# Side-chain edits in a nanobody against an Asgard flavodoxin-like protein

The target was a flavodoxin-like domain-containing protein from the Asgard group.

Target sequence: MKVAVVYESTRGRTKAMAEAIYESVISTGAECVIFDAREFPGIDDICALALGSSTRMKRTLPMVKRLLSELPALNGLPAAAFGSYGWSGEAPDEIADRLKDLGASLIEGKPIKAKDYPSDSILDECRALGTKLASRCQ

Starting nanobody, numbered sequentially along the chain: QWQLVESGGGLVQAGGSLRLSCTASGFTFTDYMYGWYRQTAGNEREWVAFIFRDSGATYADSVKGRFTISRDNAKNTVYLQMNSLKPEDTAVYYCAAFSLETLKFSWGQGTPVTVSS

A model of the two together, with the target as the first chain:
């Protein structure tokens, strides 16, 4: 079973966060897959999920919103939300709320958010999240 | 071609300290990320610490606060400072280099560490 990191990004900022999570998971020796939300095949064979979106017009981006509407019950699946923003960062909160409603076990008390490009401190938070997700697969 | 050589292992009393070194050659050192892993007999190799290209670091829960990974780009060397050692830290410690381009690890030959009670 694998950790999945799934994201939608407009300017590569949320993608940079997703890549930090991914790199951290694989650095532990755990298996990890990373997908643009449009290409994510589903939660079969997944032991933990990180789902991220940039915020646009105070909302989650369309492909992650669609993905959230199509996900089955998550039945305690370890999960977390993340994303970047320029103005306000509602998308990661929306994602976390929806994942919780679907029955996920949220790893973090709050989503990881980056204003604009993620700082070194935010990337370290993403890496710490990656190690936590990896531990749930083993 | 490329090579990773670990050193600094040995026998130490519980509560003691060791500093492991890993010298890389045949790599463009700054293009890679590095980690320390350890293995006991009959078990799979486990992750201990990892250092990213920006020198950010992550640690396994069992070593947080006791171990520090660092890199010296001028010396092409990665270090693992191990403090407050416990008998359960006894293992062969391996250095690894990780390439984002190939998604593959390159491994050193390992350095044994024994922590006595």
């Amino acid at each position: 079973m694998k950790v999945a990191v799934v994201y939608e990004s407009t300017r590569g900022r949320t993608k940079a966060m997703a890549e930090a999570i991914y790199e951290s998971v694989i650095s532990t020796g755990a298996e990890c897959v990373i997908f643009d939300a449009r290409e994510f095949p589903g939660i079969d064979d997944i032991c933990a999920l990180a789902l991220g979106s940039s915020t646009r017009m105070k909302r989650t981006l369309p492909m992650v919103k669609r993905l959230l509407s199509e996900l089955p019950a998550l039945n305690g699946l370890p999960a977390a939300a993340f994303g970047s923003y320029g103005w306000s960062g509602e998308a990661p909160d929306e994602i976390a709320d929806r994942l919780k409603d679907l029955g996920a076990s949220l790893i973090e008390g709050k989503p990881i958010k980056a204003k604009d490009y993620p700082s070194d401190s935010i990337l370290d938070e993403c890496r710490a999240l990656g190690t936590k997700l990896a531990s749930r697969c083993q | 071609q490329w090579q990773l050589v670990e050193s600094g292992g040995g026998l130490v009393q519980a509560g003691g300290s060791l500093r492991l070194s890993c010298t890389a050659s045949g790599f463009t050192f700054t293009d890679y990320m590095y980690g320390w892993y350890r293995q006991t007999a009959g078990n799979e190799r486990e992750w201990v610490a990892f250092i990213f290209r920006d020198s950010g670091a992550t640690y396994a829960d069992s070593v947080k606060g006791r171990f520090t990974i660092s890199r010296d780009n001028a010396k092409n060397t990665v270090y693992l400072q191990m403090n407050s050692l416990k008998p359960e830290d006894t293992a062969v410690y391996y250095c690894a280099a990780f390439s984002l381009e190939t998604l593959k690890f390159s491994w050193g030959q390992g350095t044994p560490v024994t922590v006595s009670s």

All structures and binding outcomes described here were predicted computationally, and none was measured.

## G56T

The first trial replaced G56, in the binder's CDR2, with threonine. The glycine had made only marginal contact with target D124 and R127. Under G56T, the predicted affinity fell sharply. No reliable binding pose emerged, possibly because a branched side chain lacked room or disfavored the loop's conformation. The starting design remained the template, meaning the best design so far, on which each next edit was made.

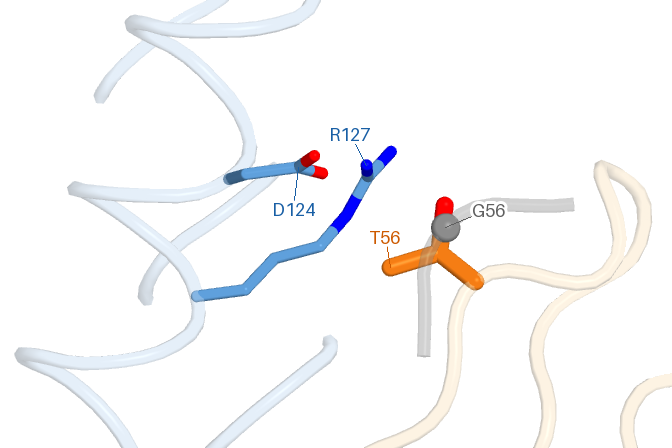
G56T is shown with the old residue in gray, the new side chain in orange, and target D124 and R127 in blue. Here and below, any dashes link polar atoms that lie close in one sampled model; the text counts only contacts that most of the models share.

## F50Y

F50Y added a hydroxyl to a CDR2 ring that rested against target S27. The variant was predicted to bind much less tightly than the template and was set aside. It could not be placed on the target with confidence, which suggested that the site had little tolerance for extra length or polarity.

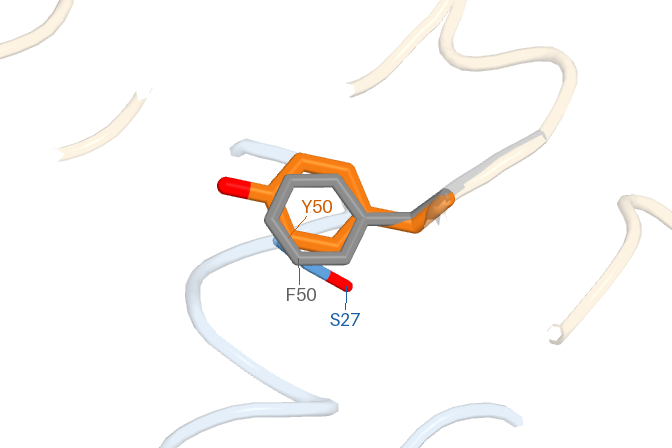
F50Y is superimposed on the template's pose beside target S27.

## F50L

The same phenylalanine over target S27 was next exchanged for leucine. In the prediction, this change seemed to hurt binding badly, and F50 was kept. The variant had no dependable pose. Since leucine is also nonpolar, hydrophobicity alone was probably insufficient, and the ring's size or flatness may have mattered.

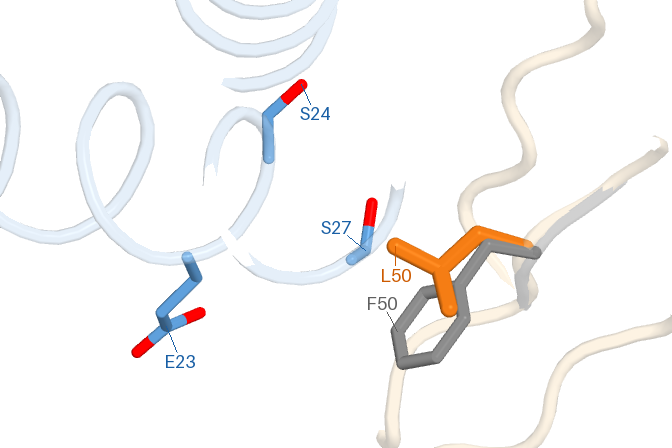
F50L is overlaid on the template's pose with target E23, S24 and S27.

## F105N

In the binder's CDR3, F105 grazed target I26 and S27 and was changed to asparagine. Against the template, F105N was expected to lose on binding by a wide margin, so it was dropped. No trustworthy complex was obtained. Such light contacts did not explain so large a loss, although the ring may have supported the shape of CDR3.

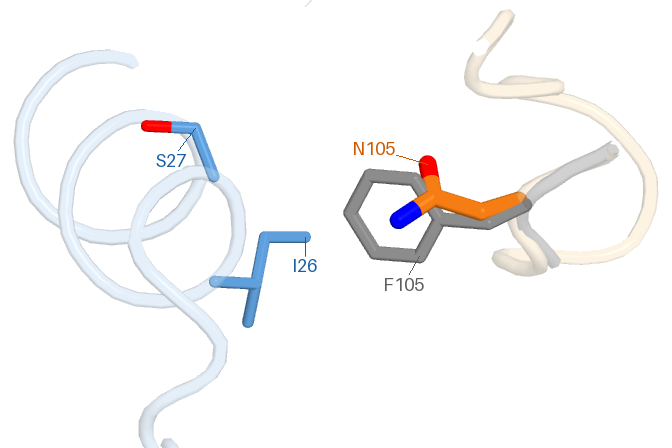
F105N is placed on the template's pose near target I26 and S27.

## D54G

D54G removed a CDR2 carboxylate that formed a salt bridge with target R127 but also lay near the like charge of target D120. The modelled interface after this edit was plausibly far less stable, and the template stood. The pose became uncertain, suggesting that attraction to R127 had outweighed repulsion from D120. Glycine may also have loosened the loop.

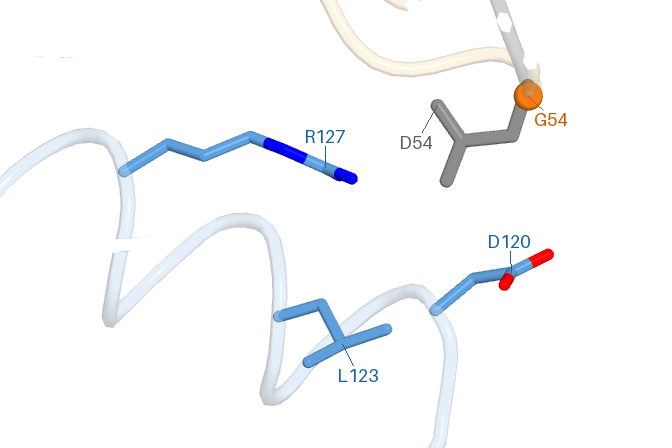
D54G is shown with target D120, L123 and R127.

## F50N

F50N put a small polar amide in place of the binder ring that covered target S27. The prediction indicated a much looser binder than the template, and the edit was rejected. As with tyrosine and leucine, no convincing pose was found. Together, the three variants implied that this position needed both the shape and the nonpolar character of phenylalanine.

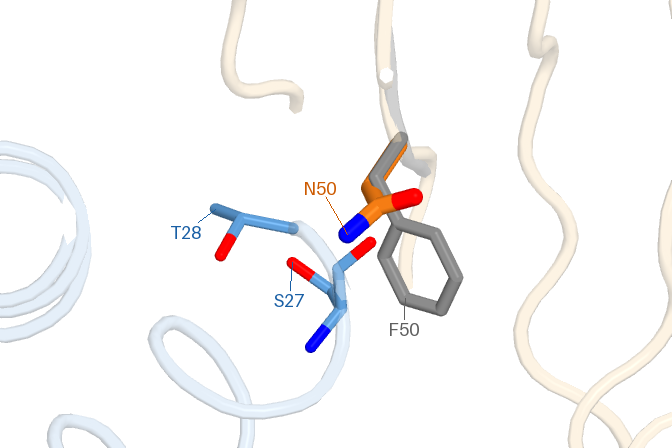
F50N is superimposed on the template's pose beside target S27 and T28.

## F52W

Binder F52, in CDR2, lay against target E23, S24 and R127 and was enlarged to tryptophan. Under F52W, the computed affinity dropped steeply, leaving the template unchanged. New contacts could not be assigned reliably. The edit preserved aromatic character, so the bulk of the fused rings was a plausible obstacle.

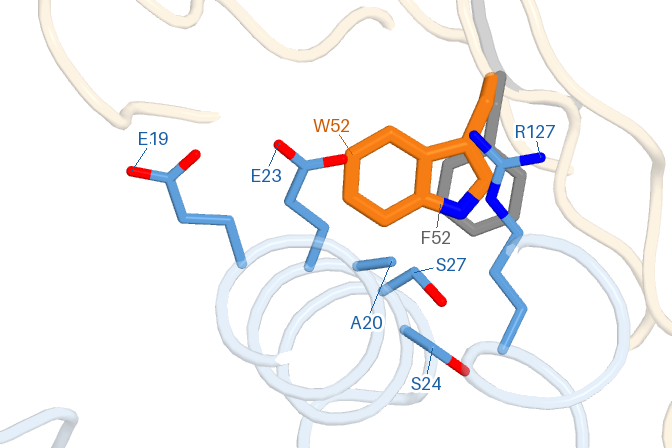
F52W is overlaid on the template's pose among target residues including E23, S24, S27 and R127.

## D54K

D54K reversed the charge of the binder aspartate that paired with target R127 and sat close to target D120. The resulting variant was predicted to bind far less tightly than the template and was not kept. It had no well-defined pose. Lysine could in principle have paired with D120, but it would also have faced the positive R127. Loss of the salt bridge was the simplest explanation covering both this edit and D54G.

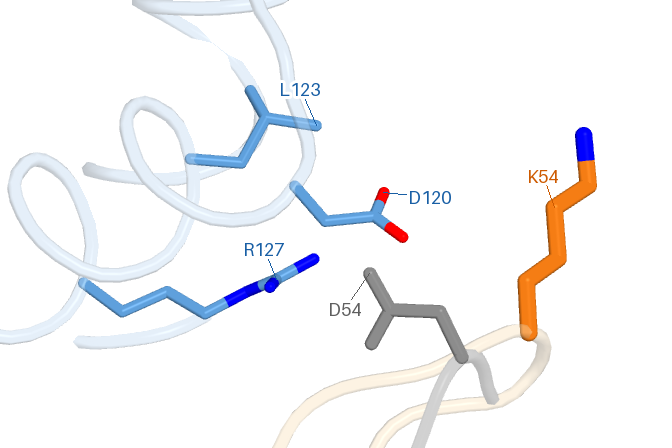
D54K is shown with target D120, L123 and R127.

## F52N

Asparagine next replaced the binder's F52, removing the ring that met target E23, S24 and R127. The change seemed to hurt predicted binding severely and was discarded. The variant's placement was unreliable, perhaps because a short amide could not cover the surface that the ring had spanned.

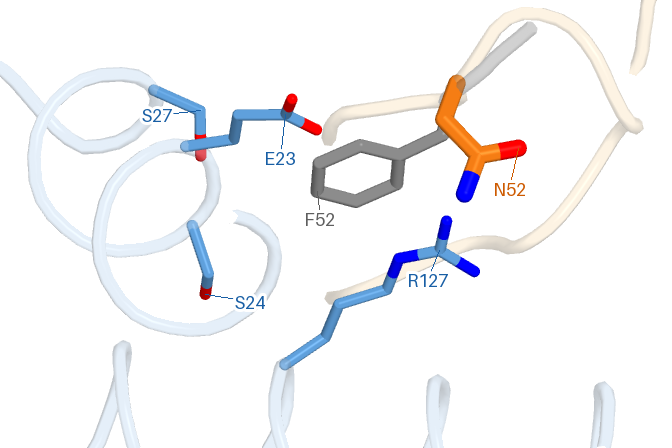
F52N is placed on the template's pose with target E23, S24, S27 and R127.

## F52Y

F52Y added a hydroxyl to that same ring between target E23, S24 and R127. Against the template, F52Y was predicted to win on binding, and the variant became the new template. Y52 still leaned on R127, but its packing with E23 and S24 receded, so the contacts did not explain the gain. Tyrosine may have kept a suitable ring size while presenting a polar tip to polar surroundings.

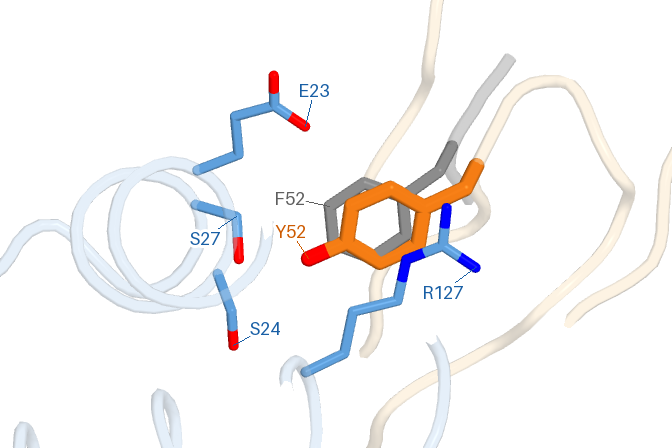
F52Y is shown among target E23, S24, S27 and R127.

## F105V

On the template carrying Y52, binder F105 still only brushed target I26 and S27, and it was changed to valine. The computed interface was plausibly much less stable, so F105 stayed. No credible pose resulted. With both a polar and a nonpolar smaller residue faring poorly, the large ring itself appeared important, perhaps as a support for the loop.

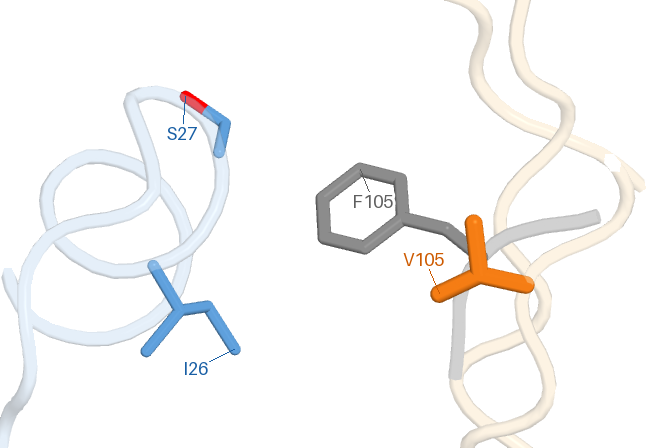
F105V is superimposed on the template's pose near target I26 and S27.

## L103K

L103K introduced a positive charge in CDR3, where the leucine had lightly touched target Y22 and I26. The edit was expected to make the nanobody a tighter binder, and it joined F52Y in the template. K103 settled against target Y22. Elsewhere, binder M33 and Y52 gained packing with target E23, as did binder W47 with target S27, while binder L100 lost its contact with E23. Lysine's long, flexible chain probably reached the tyrosine more easily, although the gain may also have reflected these wider adjustments.

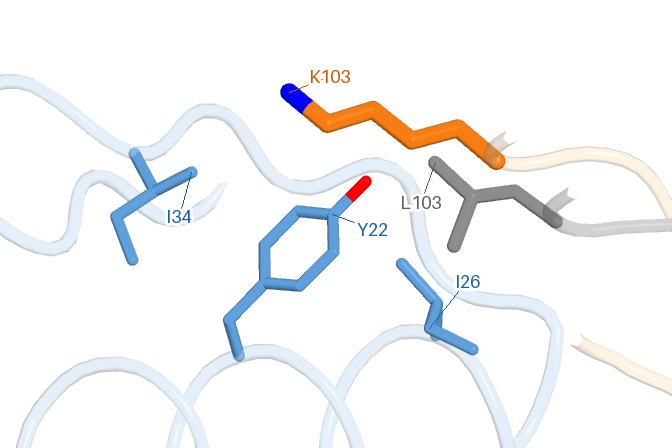
L103K is shown with target Y22, I26 and I34.

## L100F

In the updated template, L100 of CDR3 rested on target E19 and Y22, and this trial replaced it with phenylalanine. Under L100F, the predicted affinity moved far downward, and the leucine was retained. F100 lay against target E23 instead, and binder F105 lost its packing with target I26. The rigid ring may have displaced CDR3, but the contacts alone did not account for the size of the loss.

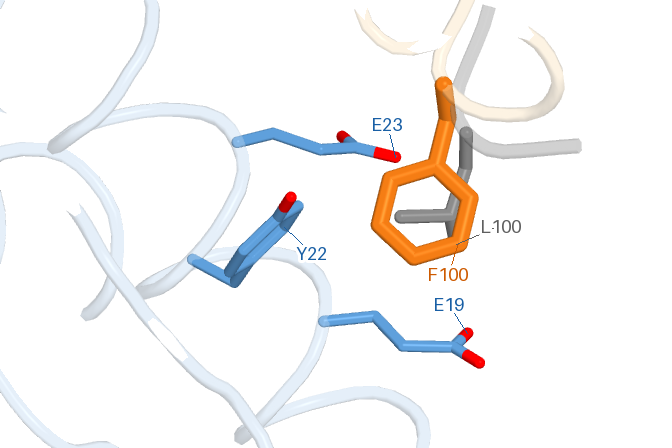
L100F is shown beside target E19, Y22 and E23.

## Y52L

Y52L exchanged the binder tyrosine, then in contact with target E23, S24 and R127, for a branched aliphatic residue. The modelled complex held together far less tightly than the template's, and Y52 was kept. No secure pose was obtained. Read alongside tryptophan and asparagine, leucine suggested that this site suited a single six-membered aromatic ring, whose flat face can lie against an arginine.

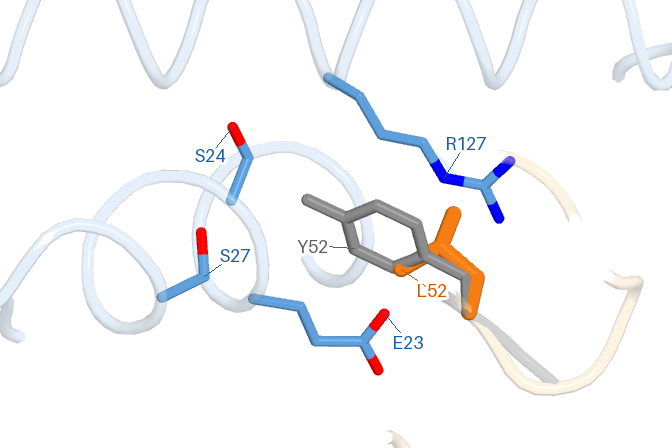
Y52L is overlaid on the template's pose with target E23, S24, S27 and R127.

## F98M

F98M replaced a CDR3 ring that sat against target I26 with flexible methionine. The edit was predicted to give a tighter binder than the template and was carried forward. M98 reached both I26 and S27. Binder Y52 gained a hydrogen bond to the backbone of target S24, while binder K103 gained a salt bridge with target E23 and packing with I26. The more pliable side chain may have let its neighbors seat better.

Meanwhile, binder L100 lost its packing with target E19 and Y22, as did binder F105 with target I26. The same losses had accompanied L100F, which suggested that they were not the sole cause of that result.

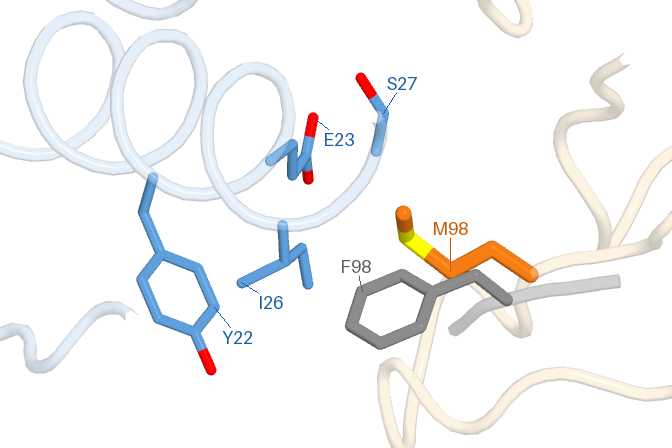
F98M is shown with target Y22, E23, I26 and S27.

## F52Y, L103K and F98M together

The best design of the series carried F52Y, L103K and F98M. It was predicted to bind far better than the starting nanobody, through a confidently modelled interface.

Final sequence: QWQLVESGGGLVQAGGSLRLSCTASGFTFTDYMYGWYRQTAGNEREWVAFIYRDSGATYADSVKGRFTISRDNAKNTVYLQMNSLKPEDTAVYYCAAMSLETKKFSWGQGTPVTVSS

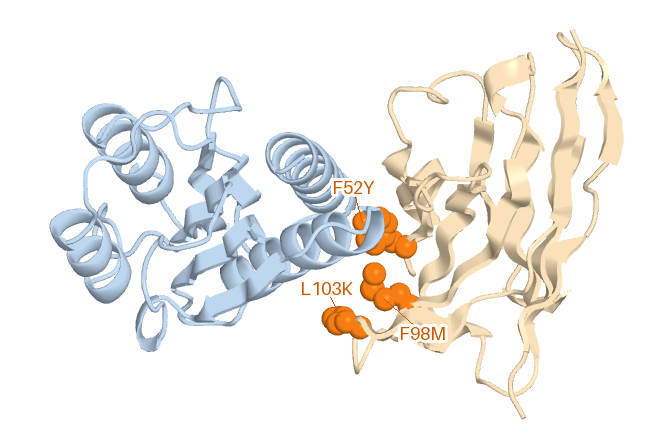
The whole final complex is shown with the target in pale blue, the binder in pale orange, and the side chains changed by F52Y, F98M and L103K as orange spheres.

The predictions favored a binder that covered the target's helical surface around I26 and S27 and formed salt bridges with E23 and R127. In the binder's framework, Y37 hydrogen-bonded to the backbone of target S27, and W47 lay across target S27, T28 and T131. Binder M33 met target E23, and binder T58 met target R127 and T131. These four positions were never varied, so their preferences remained untested.

In CDR2, the predictions favored phenylalanine at 50 over target S27, tyrosine at 52 against target S24 and R127, and aspartate at 54 to pair with R127, despite the nearby target acids D120 and D124. In CDR3, they favored flexible, nonpolar methionine at 98 and long, positive lysine at 103. They argued against removing or reversing the charge at 54, a smaller or more polar residue at 50, an oversized or nonaromatic residue at 52, and phenylalanine at 100. They also favored keeping binder G56 and F105, where sparse contact with the target did not mean that substitution was tolerated.